# A minibinder on the helix and strand face of a UPF0102 protein

The binder covered a largely hydrophobic surface made of one target helix, a neighbouring strand and an arginine-rich loop near the C terminus. The target was UPF0102 protein SAMN03159496_01167 from Hyphomicrobiales, and the 63-residue binder met it mainly through helices 1 and 3. All structures, and all verdicts on whether binding rose, fell or held, came from computation rather than measurement.

Target sequence: MTASGSMPEGRQQKRRRAERRGHLSEYWAALYLLMKGYRILALRYRTRLGEVDIVARKKALVVFVEVKARAREGDAIDAVGFGTQRRIKAASEIWISRRRDAHLLSFRYDIIAMLPRRLPRHFPDAF

Starting binder: MALKYLIKLLYYFFVYETMDKKQAKKIAKDIKKEIKKAKDPNSPEAKVFKELYKEFKEALKKL

A model of the two together, with the target as the first chain:
């Protein structure tokens, strides 16, 4: 929804600015996770079936994180749409399948919402 | 642990803009030192620090 095709073509500069903000939002979210004691295993983990913004780990827990960049605080925090959830889960399953120690790990899907001029909101087990 | 503290100060600088130029320059130097300590400069964590350091340096030019 953030990169809607309904935007007029003359809004290209605004789209590029939003893309840079989203890019930095992922780095800020990763920093926030580091503050909480997580390790970062991957950024923008992409597969042909989908992608995960951040793969992080704390002890035996591996978390697949969707980062939601926000233009302002008052916007509703979007639920991750069904299609996006499917793509994240598909990519995560590929990541998991490549781990020799997967049977020792727990997995969780989180959202981190980045807010201007505030600390991020972290929604564990969001989907 | 020194890294965790620097991370917090960097985040508060970008969020709250509460730091004077001298403090900001000192923190930038410490962040650069921590980046150089990375065992794998291509690791995801090293990339986080490198990209945020770039943004921090750009913000410093405006002080």
């Amino acid at each position: 929804m953030t990169a809607s095709g309904s935007m007029p073509e003359g809004r290209q500069q605004k789209r590029r600015r939003a893309e840079r903000r989203g890019h930095l939002s992922e780095y800020w979210a990763a920093l926030y996770l580091l503050m909480k004691g997580y390790r970062i295993l991957a950024l923008r983990y992409r597969t042909r079936l989908g992608e995960v913004d951040i793969v992080a780990r704390k002890k035996a827990l591996v978390v697949f994180v969707e980062v939601k960049a926000r233009a302002r605080e008052g916007d509703a925090i979007d639920a991750v749409g069904f299609g996006t959830q499917r793509r994240i889960k598909a990519a995560s399953e590929i990541w998991i399948s490549r781990r020799r120690d997967a049977h020792l790990l727990s997995f969780r899907y989180d959202i981190i919402a980045m807010l201007p001029r505030r600390l991020p909101r972290h929604f564990p087990d969001a989907f | 642990m020194a890294l965790k503290y620097l991370i917090k100060l960097l985040y508060y600088f970008f969020v709250y803009e509460t730091m004077d130029k001298k403090q900001a320059k000192k923190i930038a130097k410490d962040i650069k030192k921590e980046i150089k300590k990375a065992k794998d400069p291509n690791s995801p964590e090293a990339k986080v620090f490198k990209e945020l350091y770039k943004e921090f340096k750009e913000a410093l030019k405006k002080l």

Each mutant was built on, and compared with, the incumbent, the best design up to that point. Edits always refer to the binder.

## Contacts along the target helix

Y12I/L52S/E55D changed Tyr12, which grazed target Leu119; Leu52, which lay against target Tyr27, Trp28 and Leu31; and Glu55, which touched target Leu24. The mutant's predicted affinity was lower than the incumbent's. No reliable pose emerged. A small, polar serine may have left that hydrophobic patch uncovered.

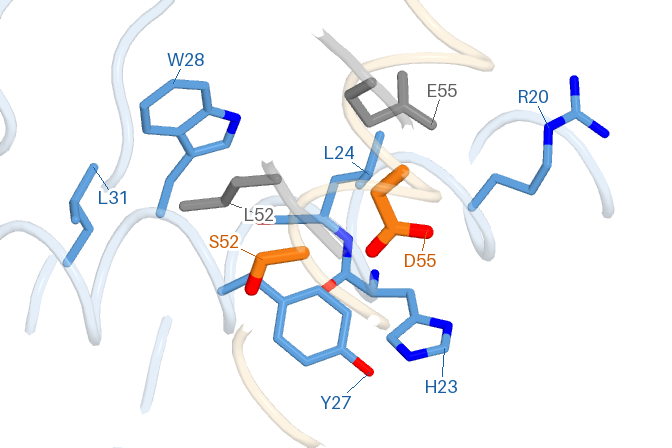
L52S and E55D overlaid on the earlier pose near target Leu24, Tyr27, Trp28 and Leu31, with old side chains gray, new ones orange and target residues blue. Each close-up shows one of several predicted models, with close polar atoms joined by dashes; the text goes by what most predictions agree on, which may be fewer bonds.

I7L/E55V replaced Ile7, which touched target Leu31 and Met35, and Glu55, beside target Leu24. After these edits, computed affinity was about the same, so the incumbent stayed. Both new residues kept their partners, suggesting that the charge at position 55 was dispensable.

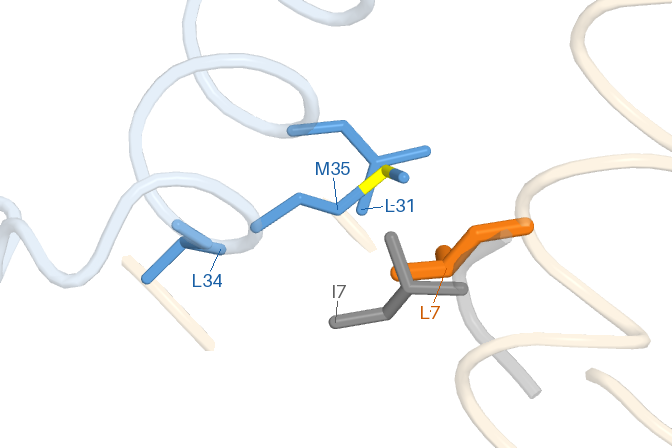
I7L beside target Leu31, Leu34 and Met35.

F14M/E51A/E55L altered the binder residues resting on target Trp28, Tyr27 and Leu24, respectively. The model said this weakened the interface. It gave no dependable pose, though alanine may have been too short to cover target Tyr27.

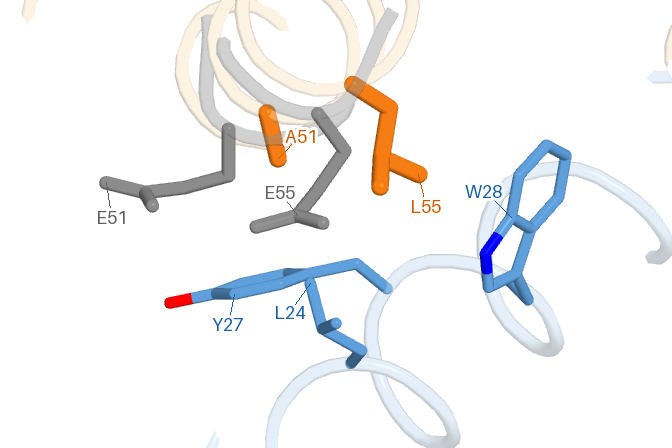
E55L and E51A overlaid on the earlier pose near target Leu24, Tyr27 and Trp28.

## The strand edge and the aromatic patch

I7Y/E45W/L52F put aromatics in place of Ile7 and Leu52, both on target Leu31, and of Glu45. That glutamate touched target Leu34, formed a salt bridge with target Arg39 and hydrogen-bonded to the target's Ile40 backbone. Predicted affinity fell far below the incumbent's. The pose was uncertain; losing the carboxylate and crowding the interface were both plausible causes.

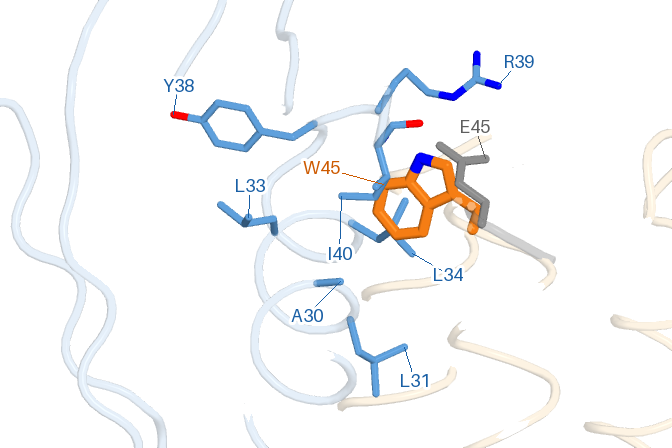
E45W overlaid on the earlier pose near target Leu34, Arg39 and Ile40.

A2S/F14L/L52I changed Ala2, which had no stable contact, and Phe14 and Leu52, both against target Trp28. Computed affinity afterwards was about level, and the edits were not kept. The binder shifted, bringing Leu14 to target Arg118 and Leu119, while Ile52 retained leucine's partners. New contacts perhaps offset lost ones.

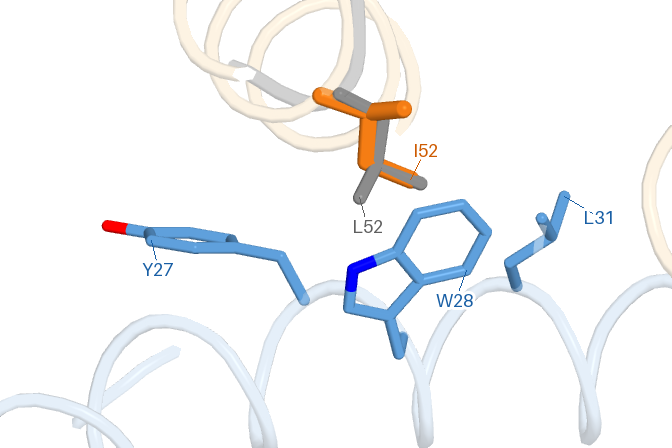
L52I against target Tyr27, Trp28 and Leu31.

Y11W/Y16F/E45D replaced Tyr11, nestled among target Trp28, Leu31, Leu119 and Pro120; Tyr16, which brushed target Arg117; and Glu45, the partner of target Arg39. The modelled interface weakened. No trustworthy pose resulted. Tryptophan may have been too bulky, or aspartate too short to reach the strand.

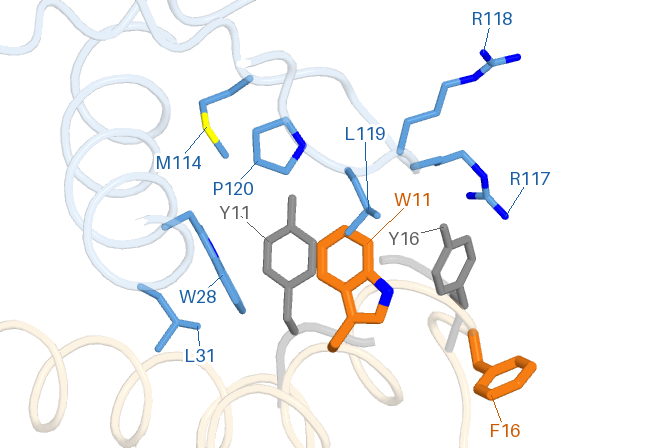
Y11W and Y16F overlaid on the earlier pose near target Trp28, Leu31 and the Arg117 to Pro120 loop.

L10M/P44A changed Leu10, at the fringe of target Trp28, and Pro44, which covered target Ile40 through Leu43. The mutant's predicted affinity roughly matched that of the incumbent, which stayed. Met10 settled against target Trp28, while Ala44 kept only target Ile40 and Ala42, possibly an even trade.

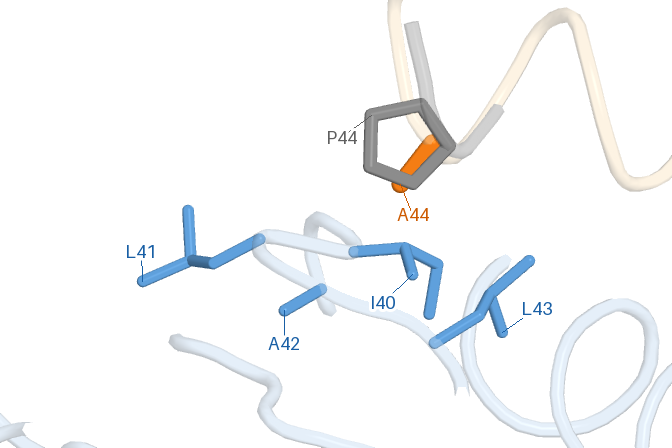
P44A beside target Ile40, Leu41, Ala42 and Leu43.

## Between the target helix and loop

I7M/F13Y replaced Ile7, on target Leu31 and Met35, and Phe13, which had no lasting contact. After the pair, computed affinity was higher, and this mutant became the incumbent. Met7 added target Trp28, Tyr32 and Pro120, whereas Tyr13 still lacked a steady partner. Methionine's longer, flexible chain probably filled the groove better, although it was not tested alone.

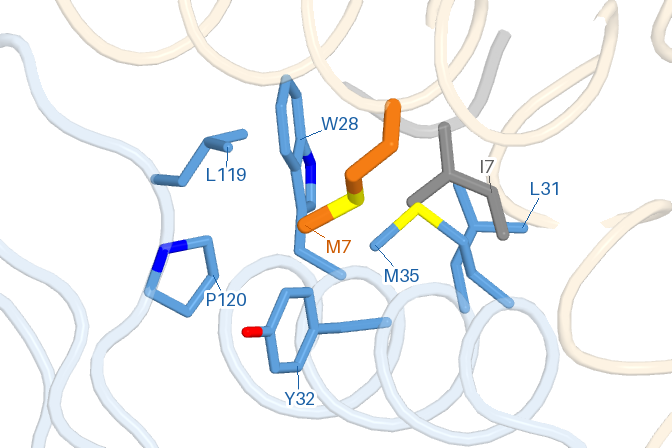
I7M among target Trp28, Leu31, Tyr32, Met35 and Pro120, with the old binder overlaid on the new pose.

L10F/K47Q changed Leu10, now on target Trp28, and Lys47, on target Tyr27 and Leu43. The model left interface strength about unchanged, and neither edit was kept. Phe10 also reached target Leu31, Leu119 and Pro120, but Gln47 lost target Tyr27, so the effects may have cancelled.

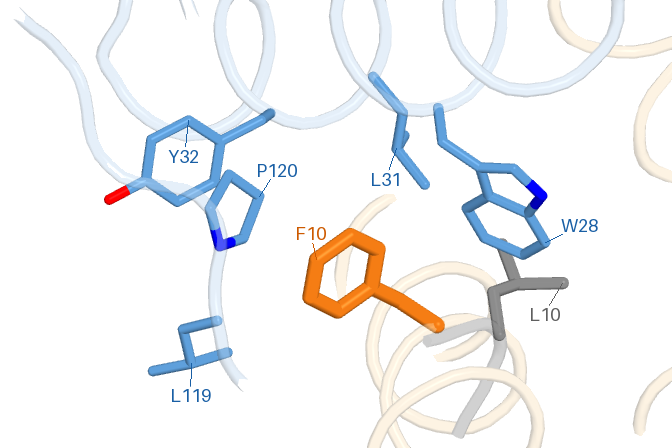
L10F near target Trp28, Leu31, Leu119 and Pro120.

M7F/V15W/E51V altered Met7 in the groove, Val15 on target Arg117 and Glu51 on target Tyr27. Predicted affinity was similar to the incumbent's, so the mutant was set aside. Phe7 and Val51 kept the same partners, and Trp15 turned to target Trp28. The groove apparently accepted a ring as well as methionine.

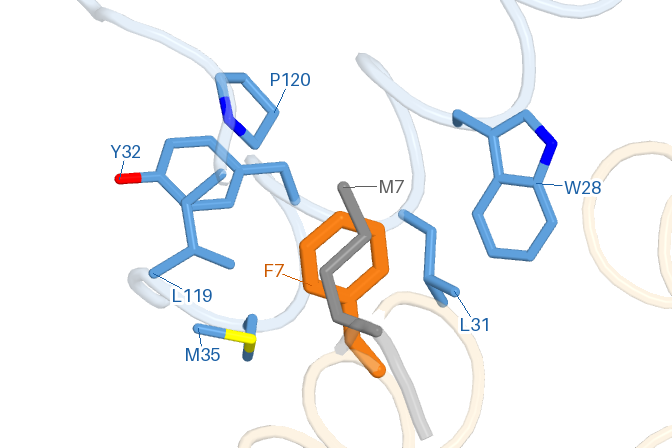
M7F among target Trp28, Leu31, Tyr32, Met35 and Pro120.

## The two ends of the target helix

K4F/K47L/F49L replaced Lys4 on target Met35, Lys47 on target Tyr27 and Leu43, and Phe49 on target Leu31 and Leu34. Computed affinity then dropped sharply. With no credible pose, the cause remained unclear.

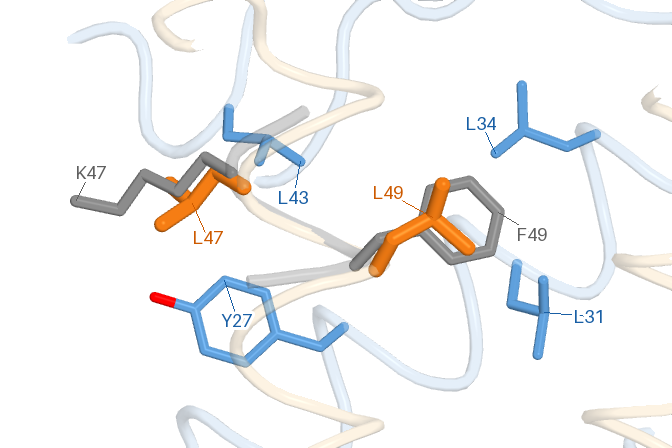
K47L and F49L near target Tyr27, Leu31, Leu34 and Leu43.

L9I/F14L/L52I changed Leu9, which skimmed target Trp28; Phe14, on target Leu24 and Trp28; and Leu52, on target Tyr27, Trp28 and Leu31. The model said the interface became much stronger, making this the incumbent. Leu14 lay against target Arg21, Leu24, Ser25 and Trp28, and its backbone hydrogen-bonded to that arginine. Met7 gained a backbone hydrogen bond to target Trp28, which Ile52 no longer touched, and Ile9 had no steady partner. Since F14L/L52I had earlier appeared in a neutral mutant, the gain probably depended on the accompanying residues, such as Ile9 or Met7.

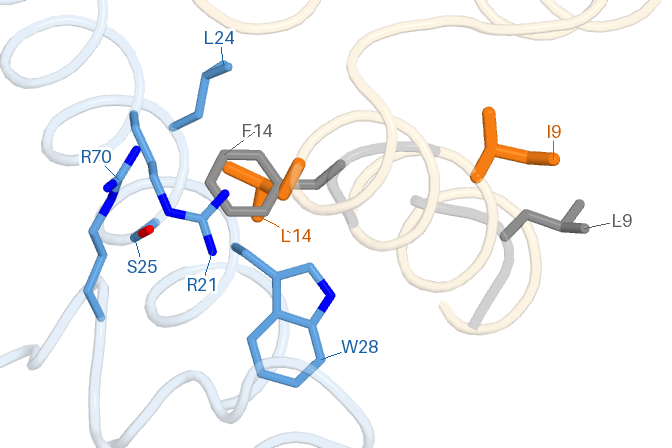
F14L and L9I near target Arg21, Leu24, Ser25 and Trp28.

## The strand and its approaches

E34I/P44A/K47Q altered Glu34, in helix 2 and without a stable contact; Pro44, on the target strand; and Lys47, which just reached target Leu43. Predicted affinity was far lower than the incumbent's. Ala44 lost target Leu41 and Gln47 leaned on target Leu43, while the binder shifted and Met7 left target Trp28. P44A and K47Q had each been tolerated before, so the contacts did not single out a cause.

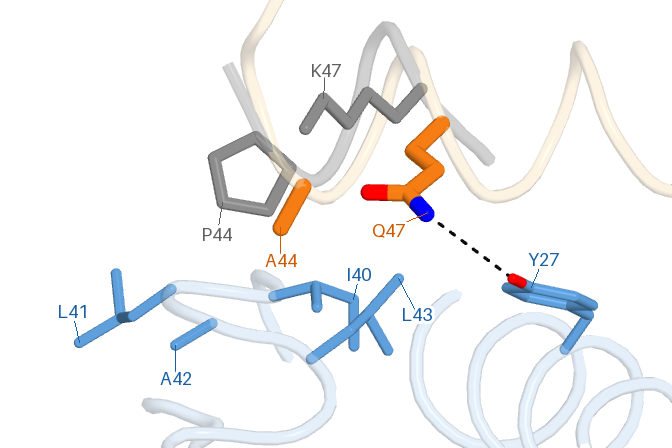
P44A and K47Q near target Tyr27 and Ile40 through Leu43.

E17K/E45Q/F49D changed Glu17 and Glu45, salt-bridged to target Arg17 and Arg39 respectively, and Phe49, on target Leu31 and Leu34. After these edits, computed affinity was much lower. No pose could be trusted. The mutant gave up both charge pairs and put an acid where leucines had been covered, any of which could have hurt.

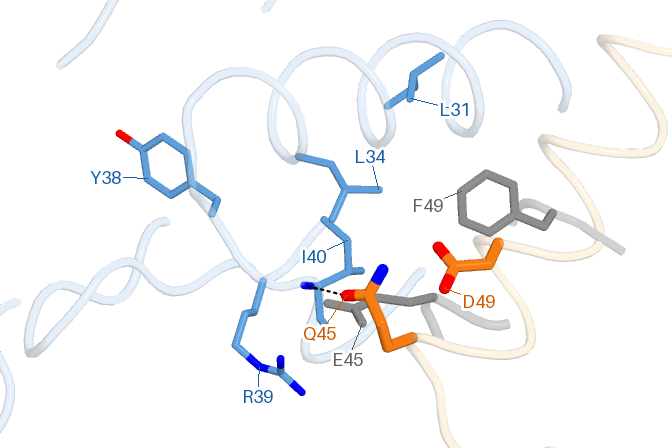
E45Q and F49D near target Leu31, Leu34, Arg39 and Ile40.

## Helix 1 and its trailing loop

L14E/V15N replaced Leu14, seated between target Arg21 and Trp28, and Val15, in light contact with target Arg21 and Pro116. The modelled interface weakened greatly. The binder moved, leaving both new residues only grazing the target loop around Arg117. Glutamate probably suited leucine's largely nonpolar seat poorly.

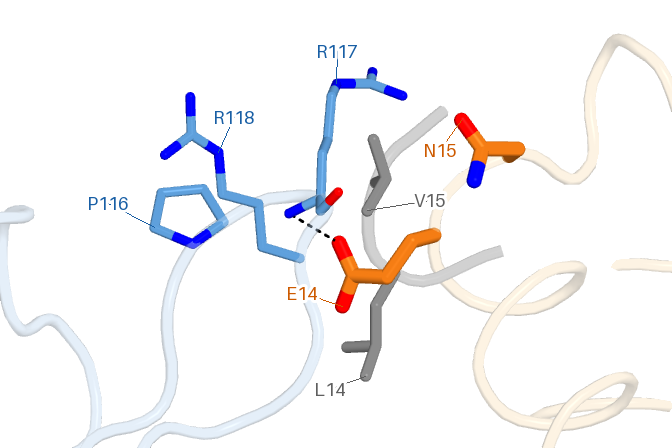
L14E and V15N near target Pro116, Arg117 and Arg118, with the old binder overlaid on the new pose.

L10F/V15N changed Leu10, on target Trp28, and the same lightly engaged Val15. The mutant's predicted affinity was below the incumbent's. In a shifted pose, Phe10 spread across the groove, Met7 lost target Trp28 and Asn15 found no steady partner. Both V15N mutants fared worse, casting suspicion on asparagine without isolating it.

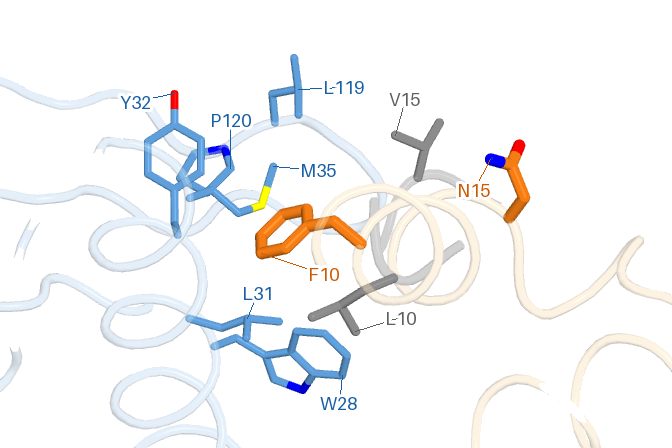
L10F among target Trp28, Leu31, Tyr32, Met35, Leu119 and Pro120, with the old binder overlaid on the new pose.

L10F/Y16P/P44A altered Leu10 on target Trp28, the unengaged Tyr16, and Pro44 on the target strand. Computed affinity rose, and this mutant became the incumbent. The binder shifted, with Phe10 taking the groove that Met7 had filled, Pro16 meeting target Arg117 and Ala44 touching target Ile40, Ala42 and Leu43. Proline may have stiffened the loop in a helpful shape. L10F and P44A had also featured in neutral and weaker mutants, so neither could be credited alone.

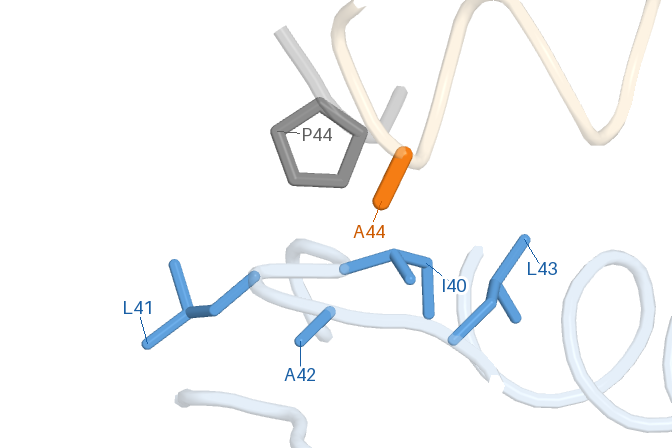
P44A against the target strand from Ile40 to Leu43.

## What the target surface wants

That mutant was the best overall, carrying I7M/L9I/L10F/F13Y/F14L/Y16P/P44A/L52I. Its modelled interface was confident and its predicted binding far better than the starting binder's.

Final binder: MALKYLMKIFYYYLVPETMDKKQAKKIAKDIKKEIKKAKDPNSAEAKVFKEIYKEFKEALKKL

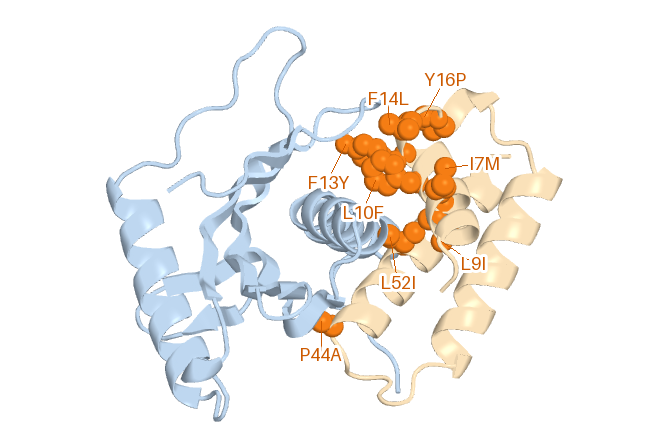
The final complex, with the target pale blue, the binder pale orange and side chains that differ from the start as orange spheres.

The predictions favored a large hydrophobic side chain in the groove lined by target Trp28, Leu31, Tyr32, Met35 and Pro120, supplied first by Met7 and finally by Phe10. Nearby, Ile9 covered target Trp28 and Leu31, and Tyr13 hydrogen-bonded to the target's Leu115 backbone. Leu14 ended against target Arg118 and Leu119, while Pro16 touched target Arg117 and Glu17 formed a salt bridge with it.

On helix 3, they favored nonpolar Val48, Phe49 and Ile52 over the target helix, and proline or alanine at position 44 against the strand. Glu45 paired with target Arg39 and the Ile40 backbone, and every mutant replacing it was predicted to bind worse, though always with other edits.

The modelled results argued against polar or acidic residues at binder positions 14, 49 and 52, against asparagine at 15, and against assuming that an edit would behave alike on different backgrounds.